The target is the FKBP-type PPIase domain of trigger factor from Neisseria meningitidis serogroup B.

Target sequence: GDRVIIDFEGKIDGEPFAGGASKNYAFVLGASQMLPEFEAGVVGMKAGESKDVTVNFPEDYHGKDVAGKTAVFTITLNNVSEATLP

Starting nanobody, numbered sequentially along the chain: DVQLVESGGGLVQPGGSLRLSCAYSGSTDNILAIDWYRQAPGKERELVAGIYSGGLFGADSTNYADSVKGRFTISRDSAKNTVYLQMNSLKPEDTAVYYCNALRAADGGFYDYWGQGTQVTVSS

Predicted starting complex, target first:
Amino acid sequence: GDRVIIDFEGKIDGEPFAGGASKNYAFVLGASQMLPEFEAGVVGMKAGESKDVTVNFPEDYHGKDVAGKTAVFTITLNNVSEATLP
Amino acid sequence: DVQLVESGGGLVQPGGSLRLSCAYSGSTDNILAIDWYRQAPGKERELVAGIYSGGLFGADSTNYADSVKGRFTISRDSAKNTVYLQMNSLKPEDTAVYYCNALRAADGGFYDYWGQGTQVTVSS
Repeated sequence: GDRVIIDFEGKIDGEPFAGGASKNYAFVLGASQMLPEFEAGVVGMKAGESKDVTVNFPEDYHGKDVAGKTAVFTITLNNVSEATLP
Repeated sequence: DVQLVESGGGLVQPGGSLRLSCAYSGSTDNILAIDWYRQAPGKERELVAGIYSGGLFGADSTNYADSVKGRFTISRDSAKNTVYLQMNSLKPEDTAVYYCNALRAADGGFYDYWGQGTQVTVSS
């Protein structure tokens, strides 16, 4: 998978929540660290694009304040990096 | 302006273990990711494992190539500016030069920095 660099801000019922926002977060598409809806929302985005992605946190999610809740994340794709460079 | 030094490589028998270290220094603010790559003779450099900061709730996250999942563990000691790759159950196909890469955000851009590499040889 490609390495992507994103900004994100999550809101539950229109309210930001602690730990739900980051700038310049890098990850590799296909990694299991992110919730499936979040990762699926990034697939196919172009650099510079912003998109709202709806994420349903599992009931057993380790983040107590968000478990079982639905968030809307505003995601901006800053960069797509090649996985191999000389 | 980011310097990376790999260490911990060597010769090991199949089934053995090694721990690689990647010490980073210089302009270490805004490092987004530290990755391990490897390159075997006649092959392309491939991603092995990476550690990424700034995810949900500020948690570090990790990624592994399928070929090393369950055998290799990446970790970070931020106090020492060092990332480790613990390699267990080593196989001859793990033989390669292992490289550390840092991704840094600076001056509106994203920059990769590479170390010199450390040789790992798994001899049957």

All structures here are computed, and each effect comes from comparing predicted interfaces, not from measurement.

The first candidate combines L56K, L103T, A105V and D112F, and is strongly disfavored by the calculation. No reliable complex emerges. In the starting design, Leu56 sits among target Phe8, Phe57 and Phe73, while Asp112 forms a salt bridge with target Arg3. Burying a lysine and removing that bridge are both plausible costs.

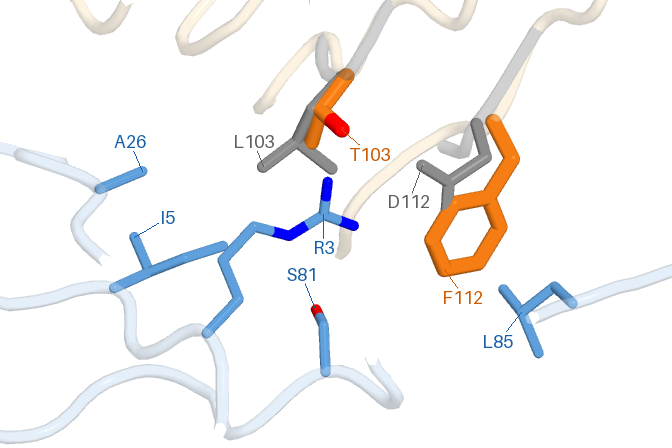
D112F and L103T overlaid on the earlier pose near target Arg3 and Ile5, with old side chains gray, new ones orange and target residues blue. In every panel, a dashed line is a polar contact in that particular model; the text follows the consensus of the predictions, so the two can differ.

Together, D35S, Y52L, G54R and F110H are expected to reduce affinity sharply, and the binding mode becomes uncertain. Binder Tyr52 normally rests on target Ala26 and Phe27, and binder Phe110 covers target Ile5 and nearby asparagines. Weaker aromatic packing may contribute, though no mutation is isolated.

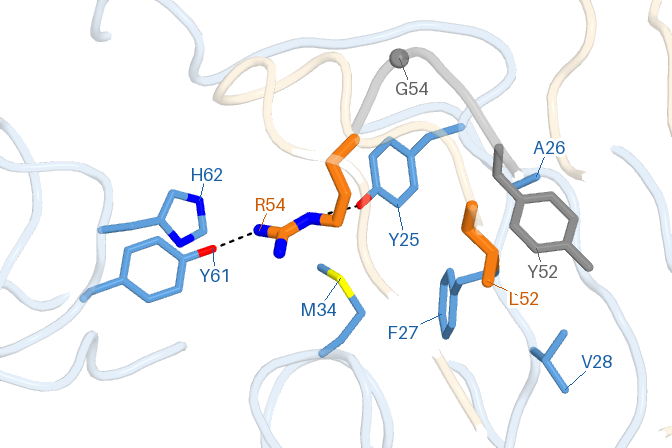
Y52L and G54R, with target Tyr25, Ala26 and Phe27.

L32T leaves predicted affinity about the same. This CDR1 residue trades packing against target Ile5 and Asn24 for a hydrogen bond to the Asn24 backbone, and binder Ala105 settles against that same asparagine. The exchange appears even, and the starting design remains the current lead.

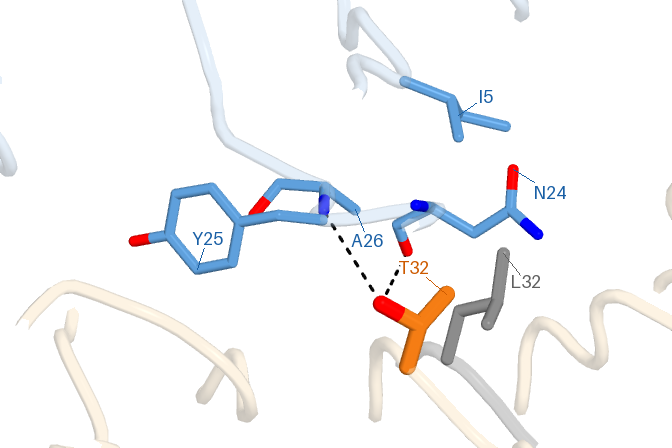
L32T beside target Ile5 and Asn24.

F110W is favored by the calculation. In CDR3, tryptophan keeps the packing on target Ile5, Asn78 and Asn79 and adds a hydrogen bond to Asn24. A ring with a polar donor seems suited to this mixed patch of hydrocarbon and amides. This candidate becomes the current lead.

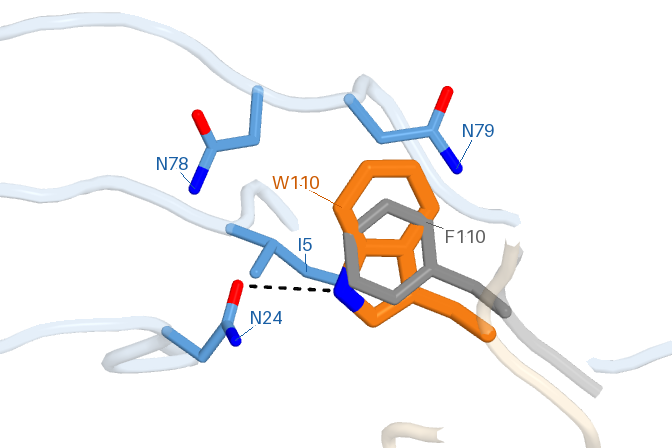
F110W with target Ile5, Asn24, Asn78 and Asn79.

G54D is expected to reduce affinity greatly. Gly54 in CDR2 makes a backbone hydrogen bond to target Ser22, whereas the aspartate variant cannot be placed with confidence. The carboxylate or an altered loop shape could be responsible.

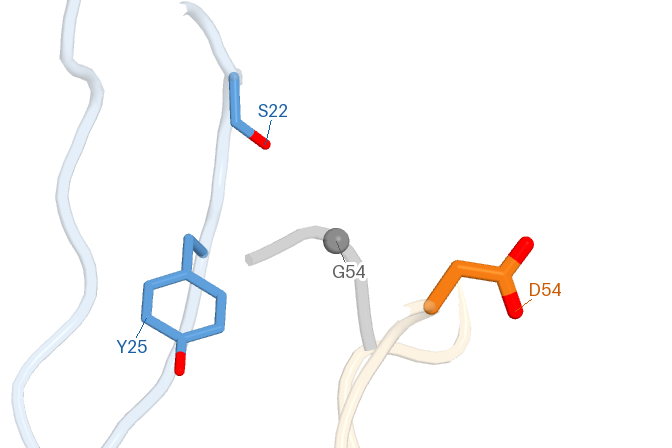
G54D overlaid on the earlier pose near target Ser22 and Tyr25.

S53M is heavily disfavored. Binder Ser53 only grazes target Tyr25, so its contacts do not explain why methionine leaves the complex without a dependable model.

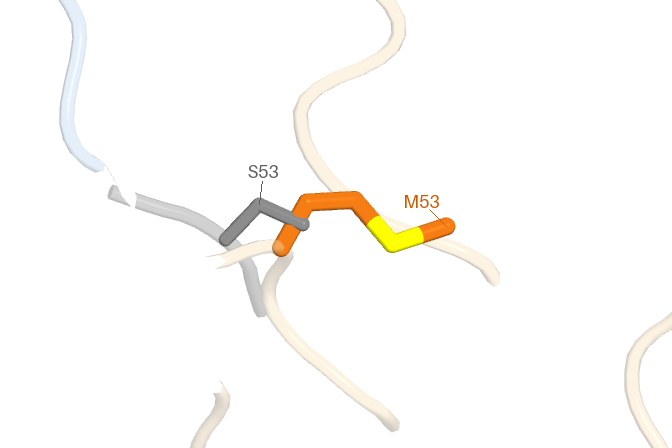
S53M overlaid on the earlier pose, with no target residue close enough to draw.

Pairing Y52Q with L56F brings a large predicted loss of affinity and no convincing pose. In the current lead, Tyr52 spans target Ala26, Phe27, Val28 and Gln33, and binder Leu56 occupies the aromatic pocket beside target Met34. Glutamine gives up a broad ring surface, and phenylalanine may fit the pocket poorly.

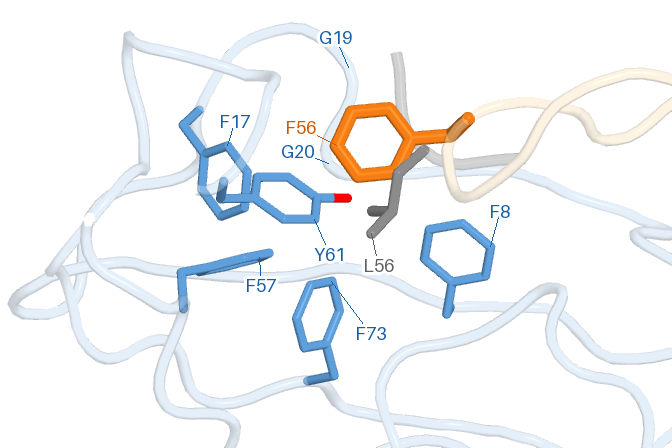
L56F among target Phe8, Phe57, Tyr61 and Phe73.

F57M with W110Y is essentially neutral in the calculation. Binder Met57 preserves the backbone hydrogen bond with target Gly19 but gives up contacts with target Phe17, Ala18, Tyr61 and Val66. Binder Tyr110 still hydrogen-bonds to target Asn24. The retained bonds may matter more than the lost packing. The current lead stays.

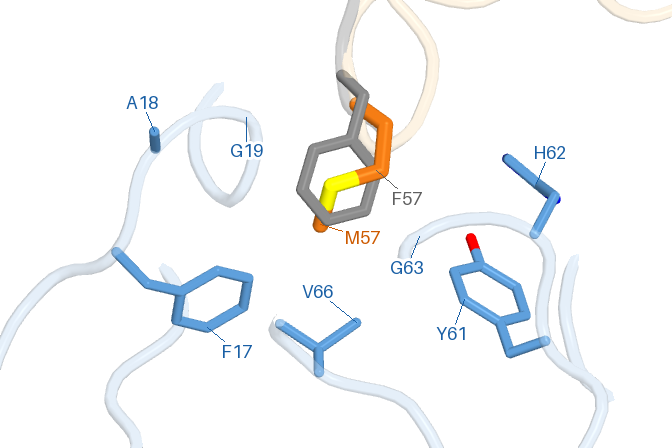
F57M near target Phe17, Gly19 and Tyr61.

The combination of I34V, S53M, F57M and W110Y is expected to enhance affinity, and all four are carried forward. Compared with the previous candidate, binder Met57 also reaches target Tyr61, and binder Tyr110 reaches target Asn78. Binder Val34 makes no lasting contact and Met53 merely brushes target Tyr25, so they may act through loop shape. S53M was heavily disfavored alone, suggesting that its effect depends on context.

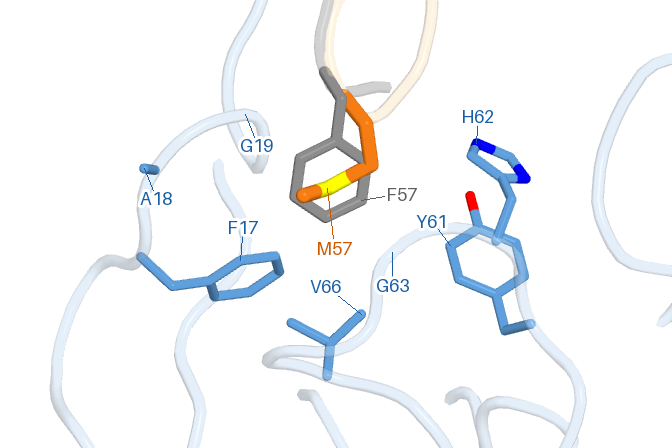
F57M with target Gly19, Tyr61 and Val66.

A candidate carrying L56I, L103I, A105D and D112N is strongly disfavored. Binder Ile56 touches more of the aromatic pocket, and Asp105 hydrogen-bonds to target Asn24. However, binder Ile103 loses target Ile5, while binder Asn112 replaces the salt bridge to target Arg3 with a hydrogen bond and releases target Ala83 and Thr84. Binder Asp35 and Asn101 now engage that arginine, apparently without compensating.

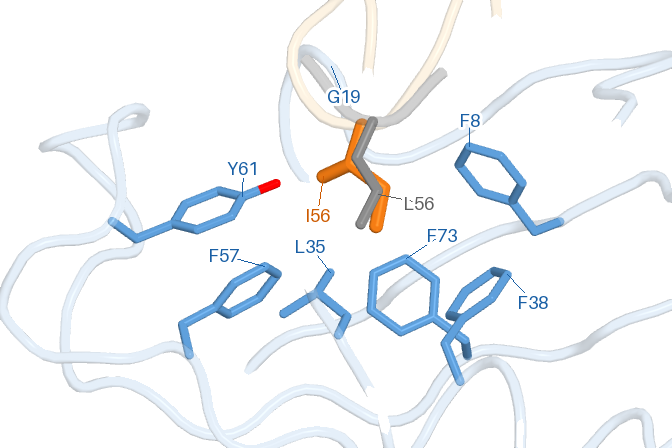
L56I among target Phe8, Phe38, Phe57, Tyr61 and Phe73.

With L32V, L56N, L103P and Y110F, affinity is expected to fall steeply, and no trustworthy pose is found. Polar asparagine probably suits the hydrophobic pocket poorly, proline may distort CDR3 over target Arg3 and Ile5, and phenylalanine lacks a hydroxyl to offer target Asn24.

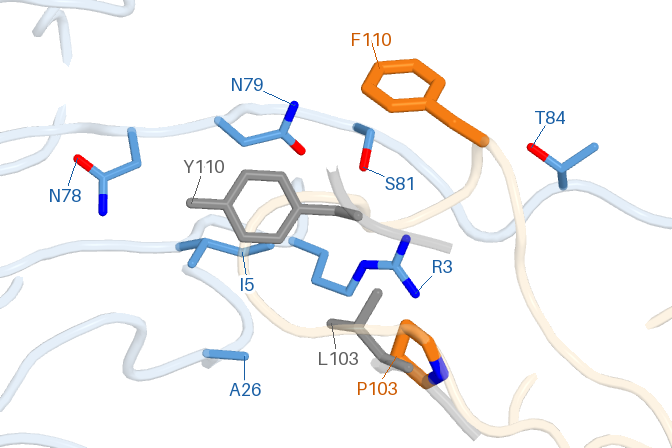
Y110F and L103P overlaid on the earlier pose near target Arg3, Ile5 and Asn79.

G55D is strongly disfavored by the calculation. Binder Gly55 lies at the edge of contact with target Phe8 and Tyr25. Aspartate presses against that tyrosine, and the backbone bond from binder Gly54 to target Ser22 disappears. A side chain here probably displaces the loop.

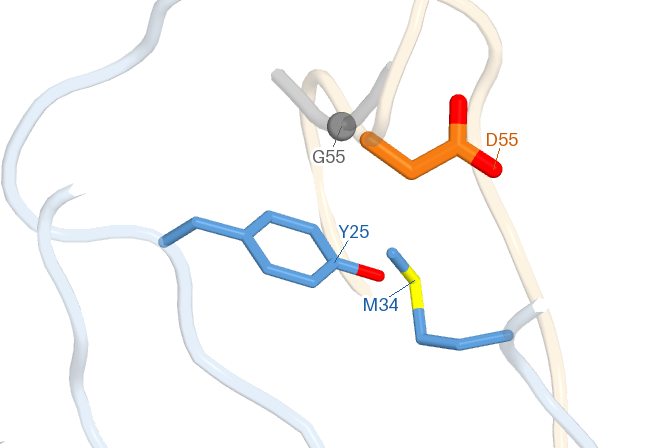
G55D beside target Tyr25 and Met34.

G54Y with L103R is expected to reduce affinity severely, leaving no credible pose. Binder Leu103 lies against target Arg3 and Ile5, where another arginine could be repelled. Tyrosine might also disturb the backbone bond to target Ser22.

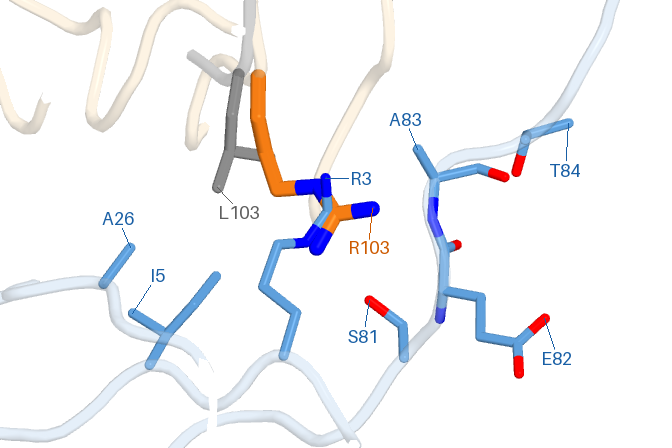
L103R overlaid on the earlier pose near target Arg3 and Ile5.

L32N, L56I, A105R and Y110A are together heavily disfavored. Binder Ala110 scarcely reaches target Ile5 and abandons the asparagine patch, while binder Asn32 swaps packing for a hydrogen bond to the target Ala26 backbone. Binder Ile56 again gains pocket contacts, but binder Gly54 and Ser61 lose their hydrogen bonds to target Ser22 and Tyr25. The losses seem to outweigh the gains.

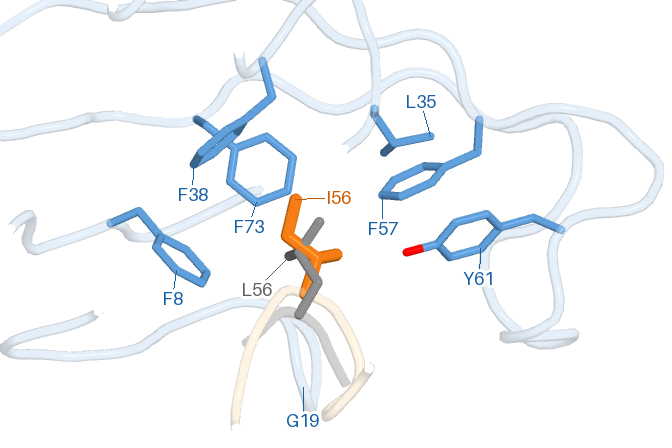
L56I with target Phe8, Phe38, Tyr61 and Phe73.

L56P is disfavored by the calculation. Proline still meets target Phe8 and Met34 but no longer reaches Phe73, suggesting that its compact ring underfills the pocket.

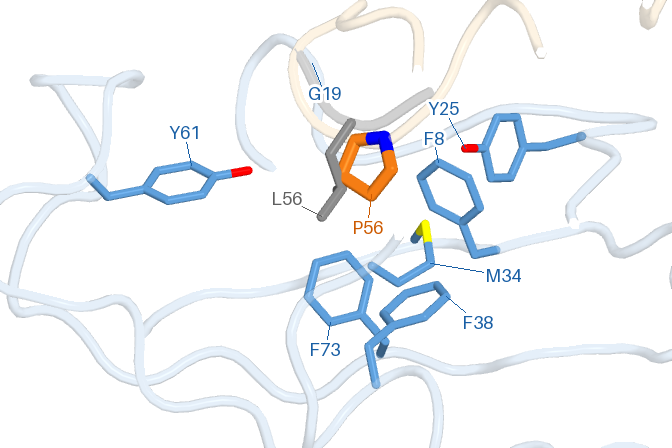
L56P near target Phe8, Met34 and Phe73.

With G55M, predicted affinity drops sharply and the pose is unresolved. Since both a charged and a nonpolar replacement fare badly, this position next to target Tyr25 probably needs glycine's small size or backbone freedom.

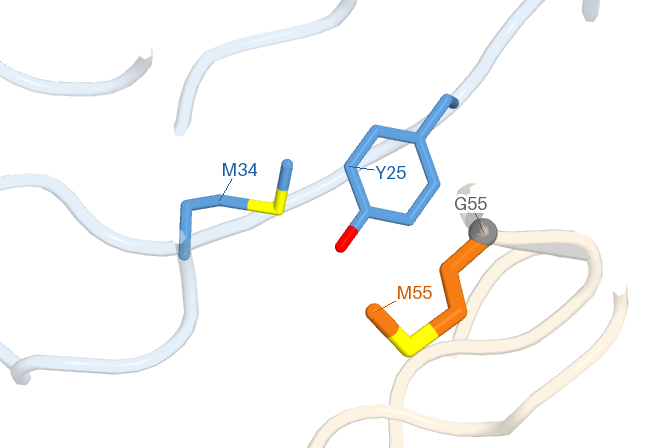
G55M beside target Tyr25 and Met34.

L103Q is expected to reduce affinity. Glutamine keeps contact with target Ile5 and hydrogen-bonds to target Arg3, which also draws in binder Asp35 and Asn101. Meanwhile, binder Asp112 and Arg45 lose their holds on target Thr84 and Pro86. The new polar network may come at the expense of contacts with the target's C-terminal tail.

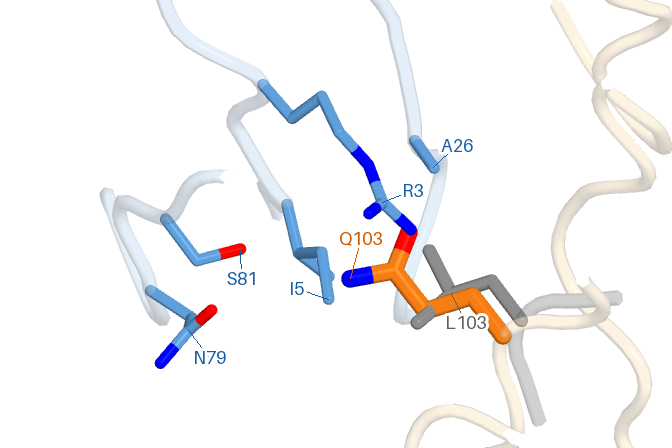
L103Q with target Arg3 and Ile5.

D35A with G54R is favored by the calculation and becomes the current lead. Binder Arg54 keeps the backbone bond to target Ser22, and binder position 35 has no stable target contact before or after. Elsewhere, binder Asn63 gains a hydrogen bond to target Gln33, and binder Trp114 meets target Ala83. The benefit appears indirect and cannot be assigned to either mutation.

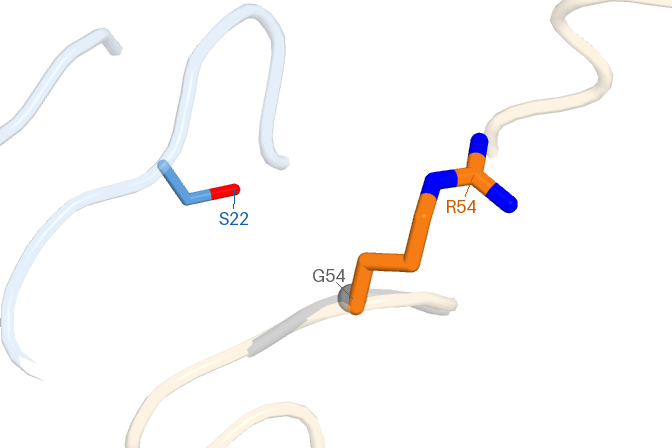
G54R beside target Ser22.

For L32R with G55I, a large loss of affinity is predicted, and the complex cannot be modelled reliably. Isoleucine replaces the glycine that has tolerated no substitution, while arginine may also upset packing against target Ile5 and Asn24.

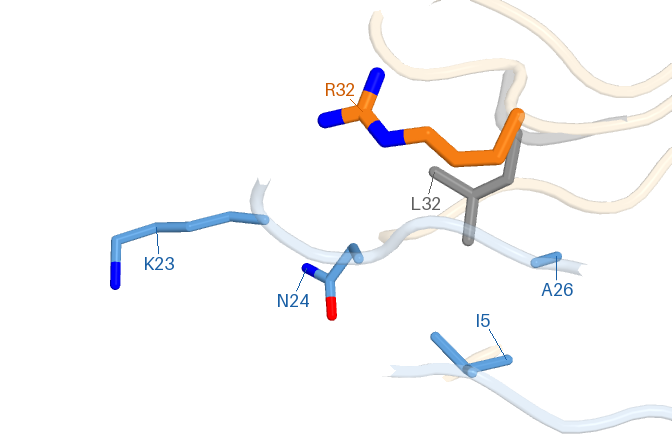
L32R overlaid on the earlier pose near target Ile5, Lys23 and Asn24.

The best design carries I34V, D35A, S53M, G54R, F57M and F110Y. The calculation strongly favors it over the start, and its predicted interface is moderately confident.

Final sequence: DVQLVESGGGLVQPGGSLRLSCAYSGSTDNILAVAWYRQAPGKERELVAGIYMRGLMGADSTNYADSVKGRFTISRDSAKNTVYLQMNSLKPEDTAVYYCNALRAADGGYYDYWGQGTQVTVSS

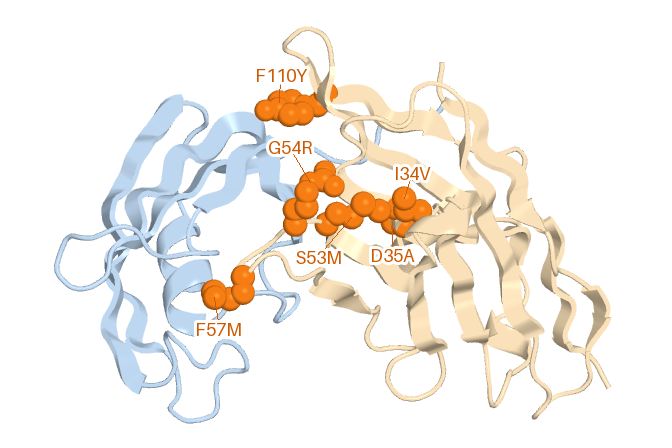
The final complex, with the target pale blue, the binder pale orange and changed side chains as orange spheres.

The predictions favor a CDR2 that places Leu56 against target Phe8, Met34 and Phe73, keeps Gly55, and lays Tyr52 along the target strand from Tyr25 to Val28. Binder positions 54 and 57 supply backbone hydrogen bonds to target Ser22 and Gly19. Depending on context, the former accepts glycine or arginine, and the latter phenylalanine or methionine.

In CDR3, they favor Leu103 against target Arg3 and Ile5, binder Asp112 paired with that arginine, and tryptophan or tyrosine at 110 to hydrogen-bond with target Asn24. Framework Tyr37, Arg45 and Trp114 cover the target's tail, although none is varied here. The predictions argue against side chains at binder position 55, aspartate at 54, proline at 56 and glutamine at 103. Other replacements for those two leucines also fare poorly, though they are tried only alongside other mutations.